# Interface mutations in a minibinder against a thioesterase domain-containing protein

The target was a thioesterase domain-containing protein.

Target sequence: MSEPFSVRITVRGYETDTQGHVNQSVYLNYAEHARWSLLQAAGISQQDLVARGVGPVALETTIRYRRELVAGDEVDVTCVFEWTAGKTFRIVQVMRRADGTVAAELTGLGGLLDLTARRMVDSPQDCFRELASDPGLFGLRPADSPSAQG

Starting binder sequence: SVSVSPSVYRDDNGVVRIIVSFEFPDGFEITIELEVDEDDDLIVRMRGPGLDEAIRQLPDVLEKYMNILLEEQRRNAREIAREFAEDIERAFN

In silico complex, binder last:
């Protein structure tokens, strides 16, 4: 199939420790950046979520660190959402250096929290489908029956 | 207050997992698991409600114990797990 959505990050010096290696916790920041970048590319801003009264939440995160990163490295971070019919969805991310080496792999289980009710939204895919201008970027079909009443 | 409990498991291949569980007064639990697998890759598994906020409050502690596990091959895994749990408890309480 087509290649997954990805963002390119250039490692900055302030993200490294005294030995020049990227701090392990920073990989989690790269993953989060890629997730928000995908939402934005699909037409969903953080402000859109706040206005809807919902927020994404992580329930489980697994990250495997395979290679060190250093300042100046170019890293592609992929992001794929995997949907079910339930209240949760999976996220799969790979961090790959420009030479093709996998630096890290992340899988997550997430959901969407109703910020007022403090409960998980029953159908996060429907909520995302309603908010997105390009739901296909998430692997979601567009909402049915768009009106052409013009 | 948060109650923090360490544990250590070893699988049939000798891979050691350090697990720290946080039990909140309202009954919710967060678990952080650190492992170096057979290929020397660090694996971190985190589970529980409010995980994003917990991660944001613990970046220095997480980094410290990820590095310790990667670098220290002779330290007792039980001692590492205990120290990890103590540092987490201090950060939350």
């Amino acid at each position: 199939m087509s290649e997954p959505f990805s963002v390119r990050i250039t490692v900055r010096g302030y993200e490294t420790d005294t030995q020049g290696h990227v701090n392990q916790s920073v990989y989690l920041n790269y993953a989060e950046h890629a997730r928000w970048s995908l939402l934005q590319a699909a037409g969903i801003s953080q402000q859109d979520l706040v206005a809807r009264g919902v927020g994404p939440v992580a329930l489980e995160t697994t990250i495997r660190y395979r290679r060190e990163l250093v300042a100046g490295d170019e890293v592609d971070v992929t992001c794929v959402f995997e949907w079910t019919a339930g209240k949760t969805f999976r996220i799969v991310q790979v961090m790959r250096r420009a030479d093709g080496t996998v630096a890290a792999e992340l899988t997550g289980l997430g959901g969407l929290l109703d910020l007022t009710a403090r409960r998980m939204v029953d159908s996060p895919q429907d909520c995302f489908r309603e908010l997105a201008s390009d739901p296909g970027l998430f692997g979601l079909r567009p909402a049915d029956s768009p009106s052409a009443q013009g | 207050s948060v109650s923090v409990s360490p544990s250590v498991y070893r699988d049939d291949n000798g891979v050691v997992r350090i697990i720290v569980s946080f039990e909140f007064p309202d009954g919710f639990e967060i678990t952080i698991e650190l492992e170096v697998d057979e290929d020397d890759d660090l694996i971190v598994r985190m589970r529980g409600p409010g995980l994003d906020e917990a991660i944001r409050q613990l970046p220095d502690v997480l980094e410290k114990y990820m590095n310790i596990l990667l670098e220290e091959q002779r330290r007792n895994a039980r001692e590492i797990a205990r120290e990890f749990a103590e540092d987490i408890e201090r950060a939350f309480n």

All complexes were modeled, and the binding outcomes drawn from them are predictions rather than measurements.

## The paired strands and the binder's first helix

Design 1, with the binder mutations Val44Ser + Pro59Arg + Met66Leu, scored below the starting design. On the binder's fourth strand, Ser44 kept the backbone hydrogen bond with target Ile63 but lost valine's packing against it. In the first helix, Arg59 rested against target Ser25, which proline had only grazed, and Leu66 still met target Gln24. The lost nonpolar contact may have contributed.

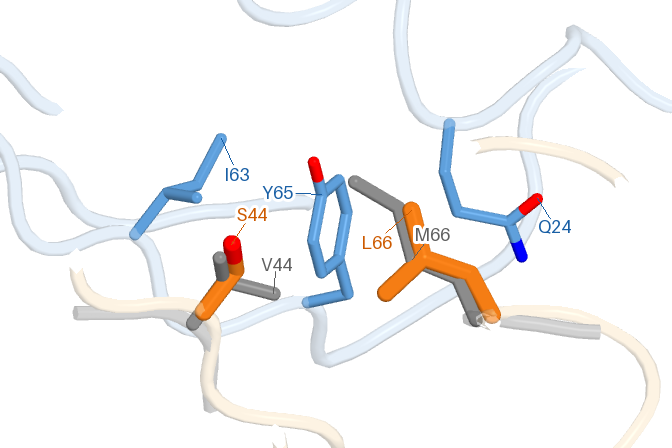
Val44Ser and Met66Leu near target Gln24, Ile63 and Tyr65, with old side chains in gray, new ones in orange and target residues in blue. These views use one predicted model apiece and draw its polar contacts as dashes; the discussion ignores those that don't recur across predictions.

Design 2, Met46Lys + Leu51Val, was a far poorer predicted binder than the start. Strand residue Met46 had packed against target Leu28 and Thr61, and helix residue Leu51 against target Ala58 and Glu60. The mutant could not be placed reliably, perhaps because a charge is costly to bury beside leucine and valine has a shorter reach.

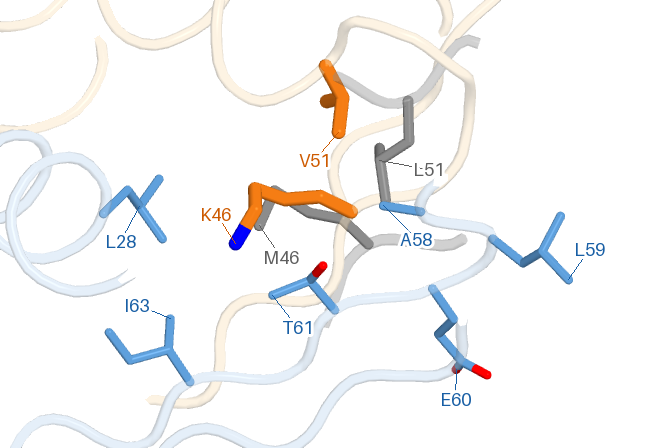
Met46Lys and Leu51Val with target Leu28, Ala58, Glu60 and Thr61.

Design 3, Ile19Val + Glu63Lys + Asp87Glu, scored below the start. Only position 63, in the first helix, touched the target steadily. Glutamate had accepted hydrogen bonds from the backbone of target Gln24 and Ser25, which lysine's side chain cannot do. Lys63 instead formed a salt bridge with target Asp17 and a hydrogen bond to target Asn23, possibly a poor exchange.

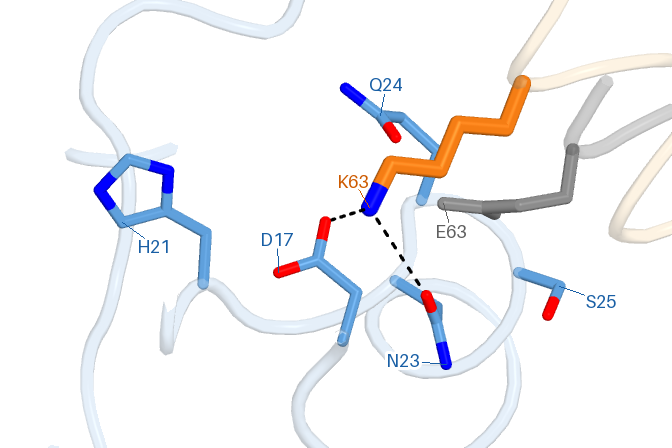
Glu63Lys with target Asp17, Asn23, Gln24 and Ser25.

In design 4, Asp41Glu + Glu63Asn + Ala91Val was predicted to stabilize the complex, and this became the running best. Strand residue Glu41 preserved the salt bridges with target Arg64 and Arg66. Asn63 kept the hydrogen bonds to the backbone of target Gln24 and Ser25 and also bonded to the serine's side chain. Val91 made no steady target contact. A compact neutral amide may suit this polar patch, although its effect was not isolated.

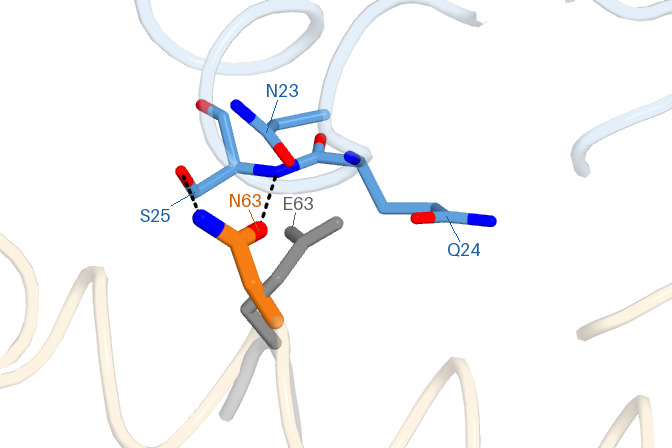
Glu63Asn beside target Asn23, Gln24 and Ser25.

Design 5, Glu41Lys + Val44Ile + Met46Ala, scored below the running best. Ile44 added packing against target Ile63 and Tyr65, but Lys41 gave up the salt bridges with target Arg64 and Arg66, and Ala46 lost methionine's packing against target Leu28 and Thr61. Binder Asp37 also lost its bridge to target Arg64. These losses probably outweighed the gain.

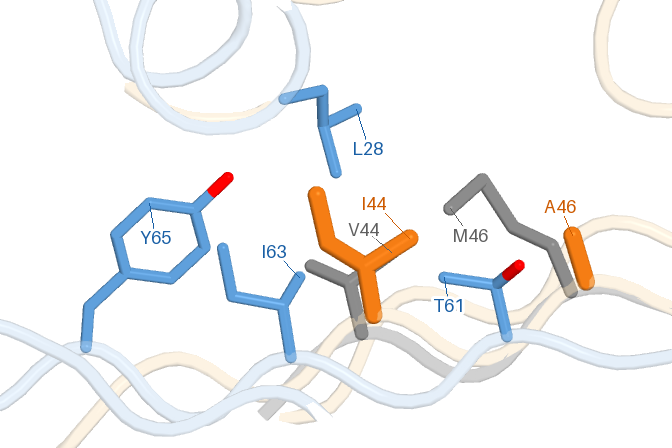
Val44Ile and Met46Ala opposite target Leu28, Thr61, Ile63 and Tyr65.

Met46Phe + Arg47Met + Met66Gln, design 6, was expected to hurt binding greatly. Each new side chain kept its predecessor's target partners: Leu28 and Thr61 for position 46, Glu60 for its strand neighbor 47, and Gln24 for 66. The contacts therefore did not explain the result.

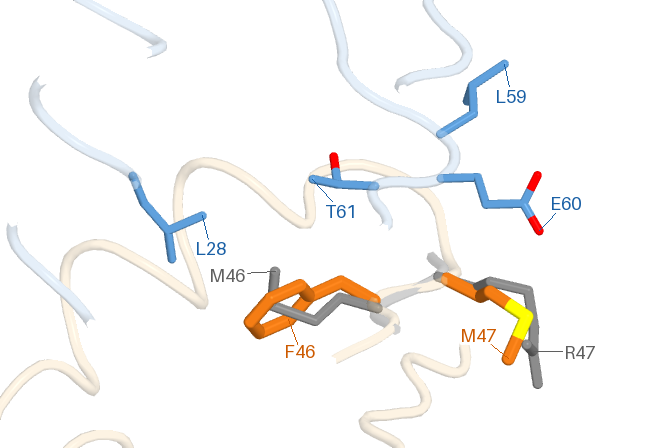
Met46Phe and Arg47Met with target Leu28, Glu60 and Thr61.

Design 7, Glu41Asp + Asn63Lys + Met66Val, scored far below the running best. Asp41 and Val66 retained the existing contacts. Lysine at 63 again paired with target Asp17 in place of hydrogen bonds to target Gln24 and Ser25, and binder Met46 lost touch with target Leu28. As in design 3, the salt bridge appeared insufficient compensation.

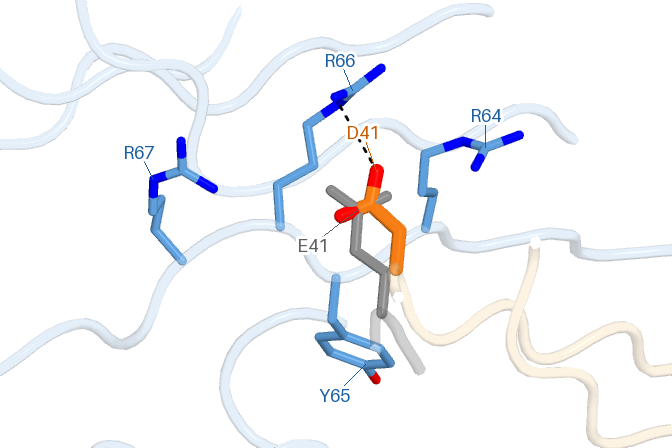
Glu41Asp near target Arg64, Tyr65 and Arg66.

## The binder's periphery and fourth strand

Design 8, Leu69Pro + Phe92Tyr, was a better predicted binder and replaced design 4 as the running best. Neither position, one in a loop and the other in the second helix, contacted the target steadily before or after. Elsewhere, binder Val44 and Ile55 gained packing against target Tyr65 and Leu28, respectively, while binder Glu41 lost packing against target Arg64 but kept the salt bridge. Any benefit was presumably indirect, perhaps through a stiffer loop.

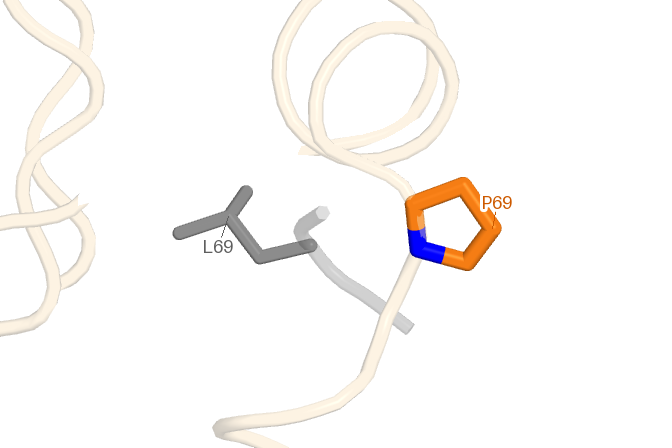
Leu69Pro, with the old binder superimposed on the new pose and no target residue close enough to draw.

In design 9, Ile43Leu + Leu51Asn was predicted to destabilize the complex. Strand residue Leu43 reached target Thr62 as well as Arg64. Asn51 formed hydrogen bonds with target Thr61 and the backbone of target Ala58 and Leu59, but lost leucine's packing against target Glu60. Binder Ile55 also left target Leu28. The new bonds may not have repaid the cost of removing water from an amide.

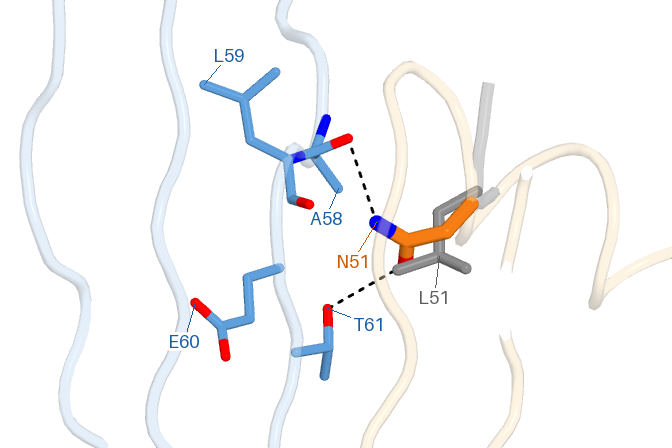
Leu51Asn alongside target Ala58, Leu59, Glu60 and Thr61.

Design 10, Leu42Glu + Leu51Glu + Asn67His, scored far below the running best and yielded no dependable binding geometry. Strand residue Leu42 had lain against target Tyr65 and binder Leu51 against target Ala58 and Glu60, whereas helix residue Asn67 had only brushed the target. Carboxylates probably suited the leucine sites poorly, particularly beside the negative target Glu60.

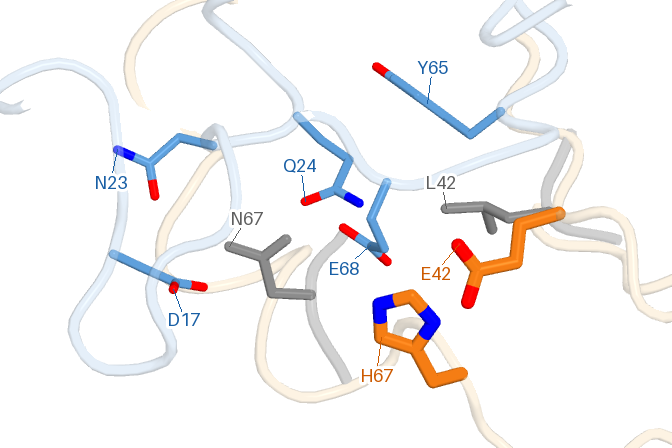
Leu42Glu and Asn67His with target Asp17, Asn23, Gln24 and Tyr65.

Design 11 introduced Glu41Trp + Val44Gln and was a much poorer predicted binder. Trp41 leaned on target Arg66 but could not replace glutamate's salt bridges, and the bridge from binder Asp37 to target Arg64 also disappeared. Gln44 kept its backbone pairing but lost valine's contact with target Tyr65. Like design 5, this suggested that the target arginines favor acidic partners.

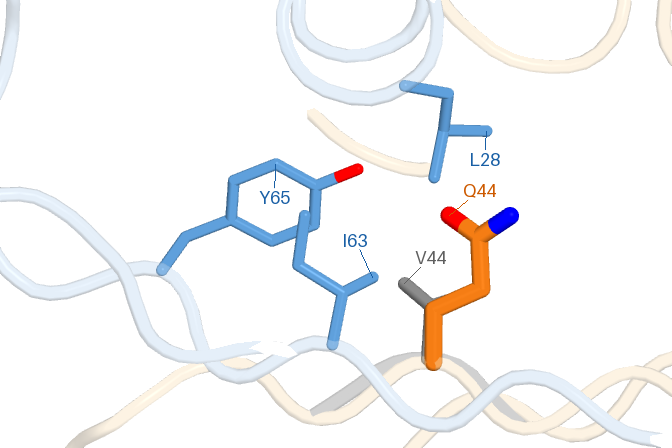
Val44Gln opposite target Leu28, Ile63 and Tyr65.

Met46Gln + Arg47His + Asn67Leu, design 12, was predicted to destabilize the complex strongly. His47 still met target Glu60, and Leu67 remained marginal. Gln46, similar to methionine in size but polar, kept the backbone bond with target Thr61 while losing the packing there and at target Leu28. Binder Asn63 also shifted its hydrogen bonding from target Ser25 to Asn23. The lost packing was a plausible cause.

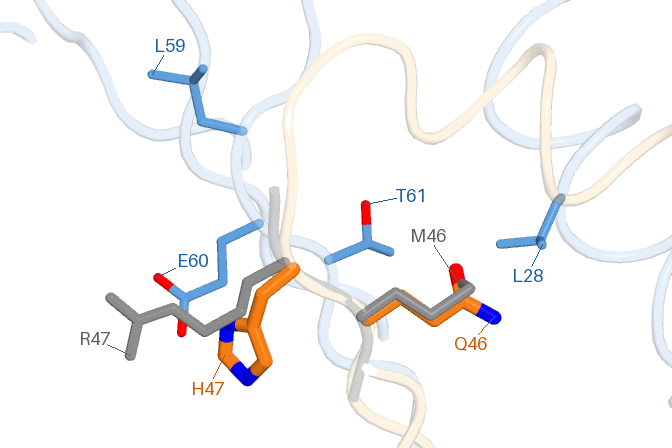
Met46Gln and Arg47His near target Leu28, Glu60 and Thr61.

## The target's Asn23 patch and the neighboring strand contacts

Design 13, Met46Asn + Asn63Ile, scored far below the running best, and its position on the target was uncertain. It placed a polar group where methionine had met target Leu28 and Thr61, and a nonpolar one where asparagine had hydrogen-bonded to target Ser25. Either mismatch could have been responsible.

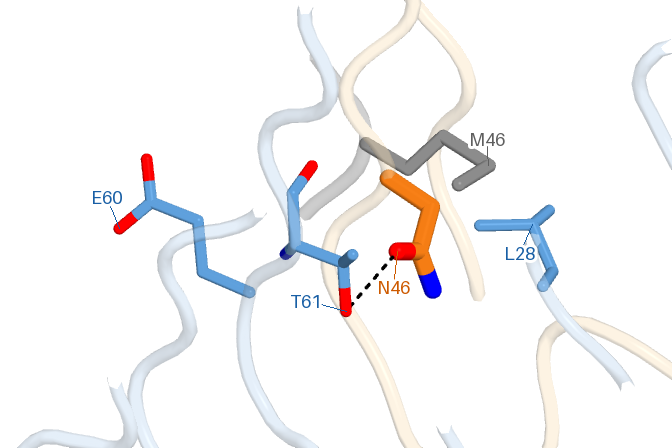
Met46Asn with target Leu28, Glu60 and Thr61.

In design 14, Ile43Asp + Met66His was expected to hurt binding substantially. Asp43 kept isoleucine's contact with target Arg64 and added a salt bridge, while His66 stayed against target Gln24. The contacts offered no explanation, although both mutations replaced nonpolar side chains with polar ones.

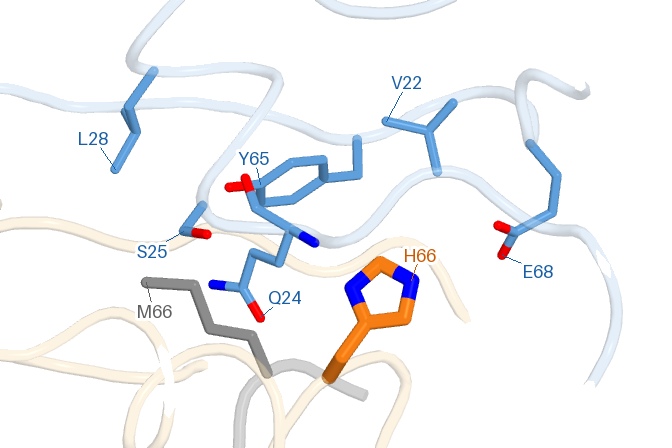
Met66His among target Gln24, Ser25, Leu28 and Tyr65.

Design 15, Pro59Arg + Asn63Ser + Glu89Asp, scored above design 8 and became the running best. Neither Arg59 nor the second-helix residue Asp89 touched the target steadily. Ser63 traded asparagine's hydrogen bonds with target Ser25 for backbone and side-chain bonds to target Asn23. Nearby, binder Asn67 engaged target Asp17 and Asn23, and binder Met66 reached target Ser25, although binder Val44 and Ile55 lost their packing. A smaller residue at 63, or removal of a helical proline, may have let the helix settle differently.

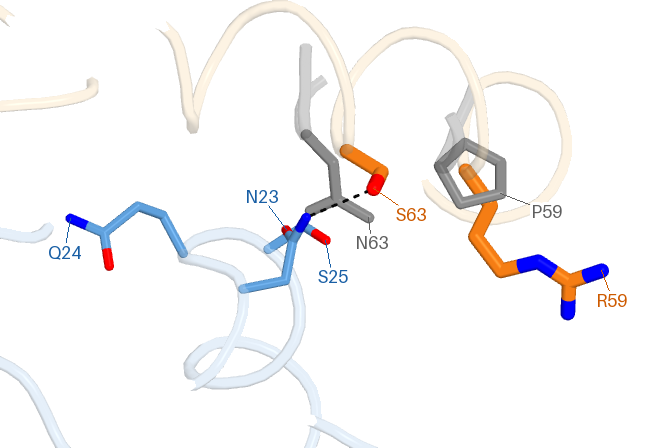
Asn63Ser and Pro59Arg with target Asn23, Gln24 and Ser25.

Design 16, Leu42Tyr + Val44Tyr + Asp52Trp, was a far poorer predicted binder than the new running best. Tyr42 retained leucine's contacts with target Gln24 and Tyr65, and Tyr44 gained contacts with both. In the first helix, Trp52 packed against target Arg35, Val57 and Ala58, where aspartate had made only glancing contact. However, binder Ser63 lost its backbone bond to target Asn23, and binder Asn67 its bond to target Asp17. The added bulk may have displaced the helix.

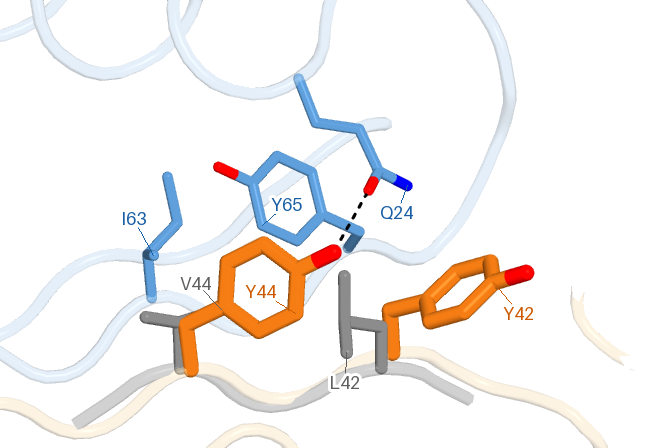
Val44Tyr and Leu42Tyr beside target Gln24, Ile63 and Tyr65.

Met46Asn + Ser63Asn, design 17, was predicted to destabilize the complex severely and gave no reliable arrangement of the two chains. Serine had bonded to target Asn23, but asparagine at 63 had been accommodated in earlier running bests. Removing methionine from its contact with target Leu28 and Thr61 was thus the likelier cause.

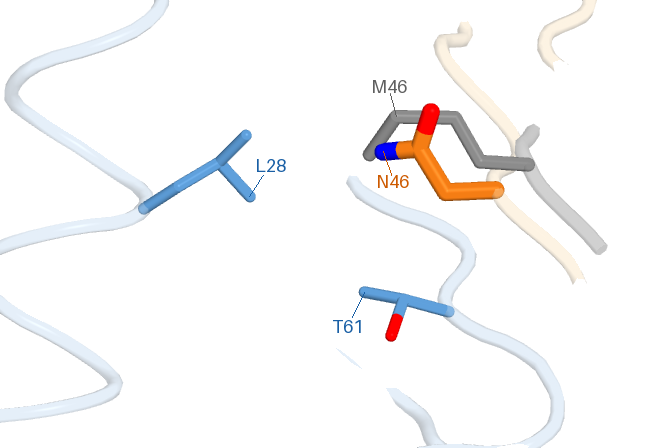
Met46Asn near target Leu28 and Thr61.

Design 18, Val44Ser + Met46Ala + Leu51Ile, scored far below the running best, with no well-defined binding mode. Val44 had contributed only backbone pairing with target Ile63, while binder Met46 and Leu51 had together covered target Leu28 and Ala58 through Thr61. Trimming or reshaping these nonpolar side chains together probably left too little complementary surface.

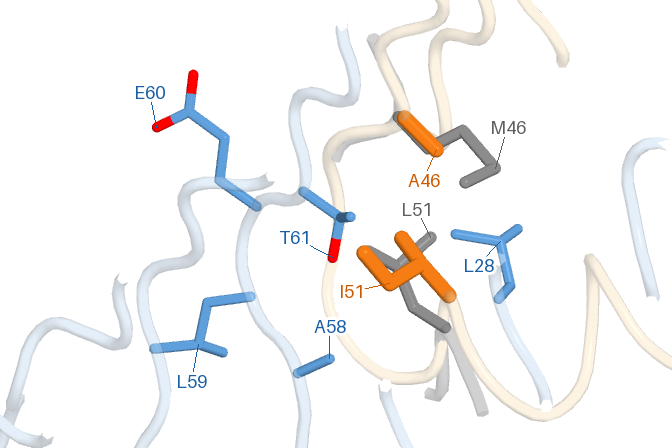
Leu51Ile and Met46Ala with target Leu28 and Ala58 through Thr61.

## The interface as a whole

Design 15 was the best overall and scored far above the start. It carried Asp41Glu + Pro59Arg + Glu63Ser + Leu69Pro + Glu89Asp + Ala91Val + Phe92Tyr, and its interface was predicted with confidence.

Final binder sequence: SVSVSPSVYRDDNGVVRIIVSFEFPDGFEITIELEVDEDDELIVRMRGPGLDEAIRQLRDVLSKYMNIPLEEQRRNAREIAREFAEDIDRVYN

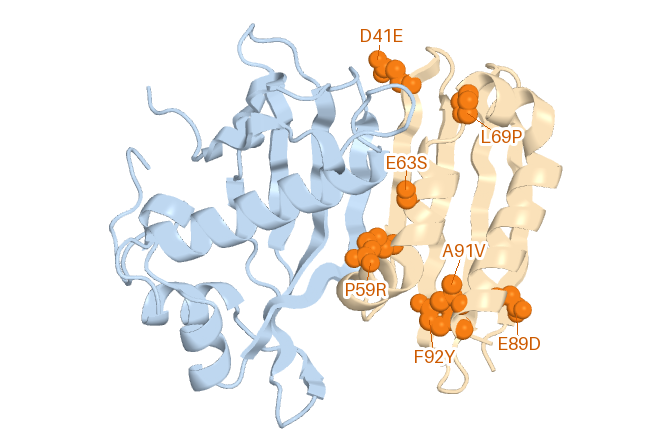
The final complex, with the target in pale blue, the binder in pale orange and side chains that differ from the start as orange spheres.

The predictions favored a binder that paired its backbone with the target's strand, with binder Leu42, Val44, Met46 and Gly48 bonding to target Tyr65, Ile63, Thr61 and Leu59, respectively. Because mutations always came in groups, the side-chain preferences are inferences. The most consistent was for methionine at 46, flexible and nonpolar against target Leu28 and Thr61. The better designs also kept leucine at 42 and 51, isoleucine at 43, valine at 44 and methionine at 66, which in the best design touched target Gln24, Ser25, Leu28 and Tyr65.

Around this core, the predictions favored acidic residues at binder positions 37 and 41, facing the target's Arg64 and Arg66 patch. They also favored a small neutral hydrogen-bonding residue at 63, serine or asparagine, beside target Asn23 to Ser25, with binder Asn67 able to reach target Asp17. They disfavored designs with polar or charged replacements at the nonpolar positions, aromatic bulk on the pairing strand, no acid at 41, or lysine or isoleucine at 63. Added contacts did not by themselves make a better predicted binder.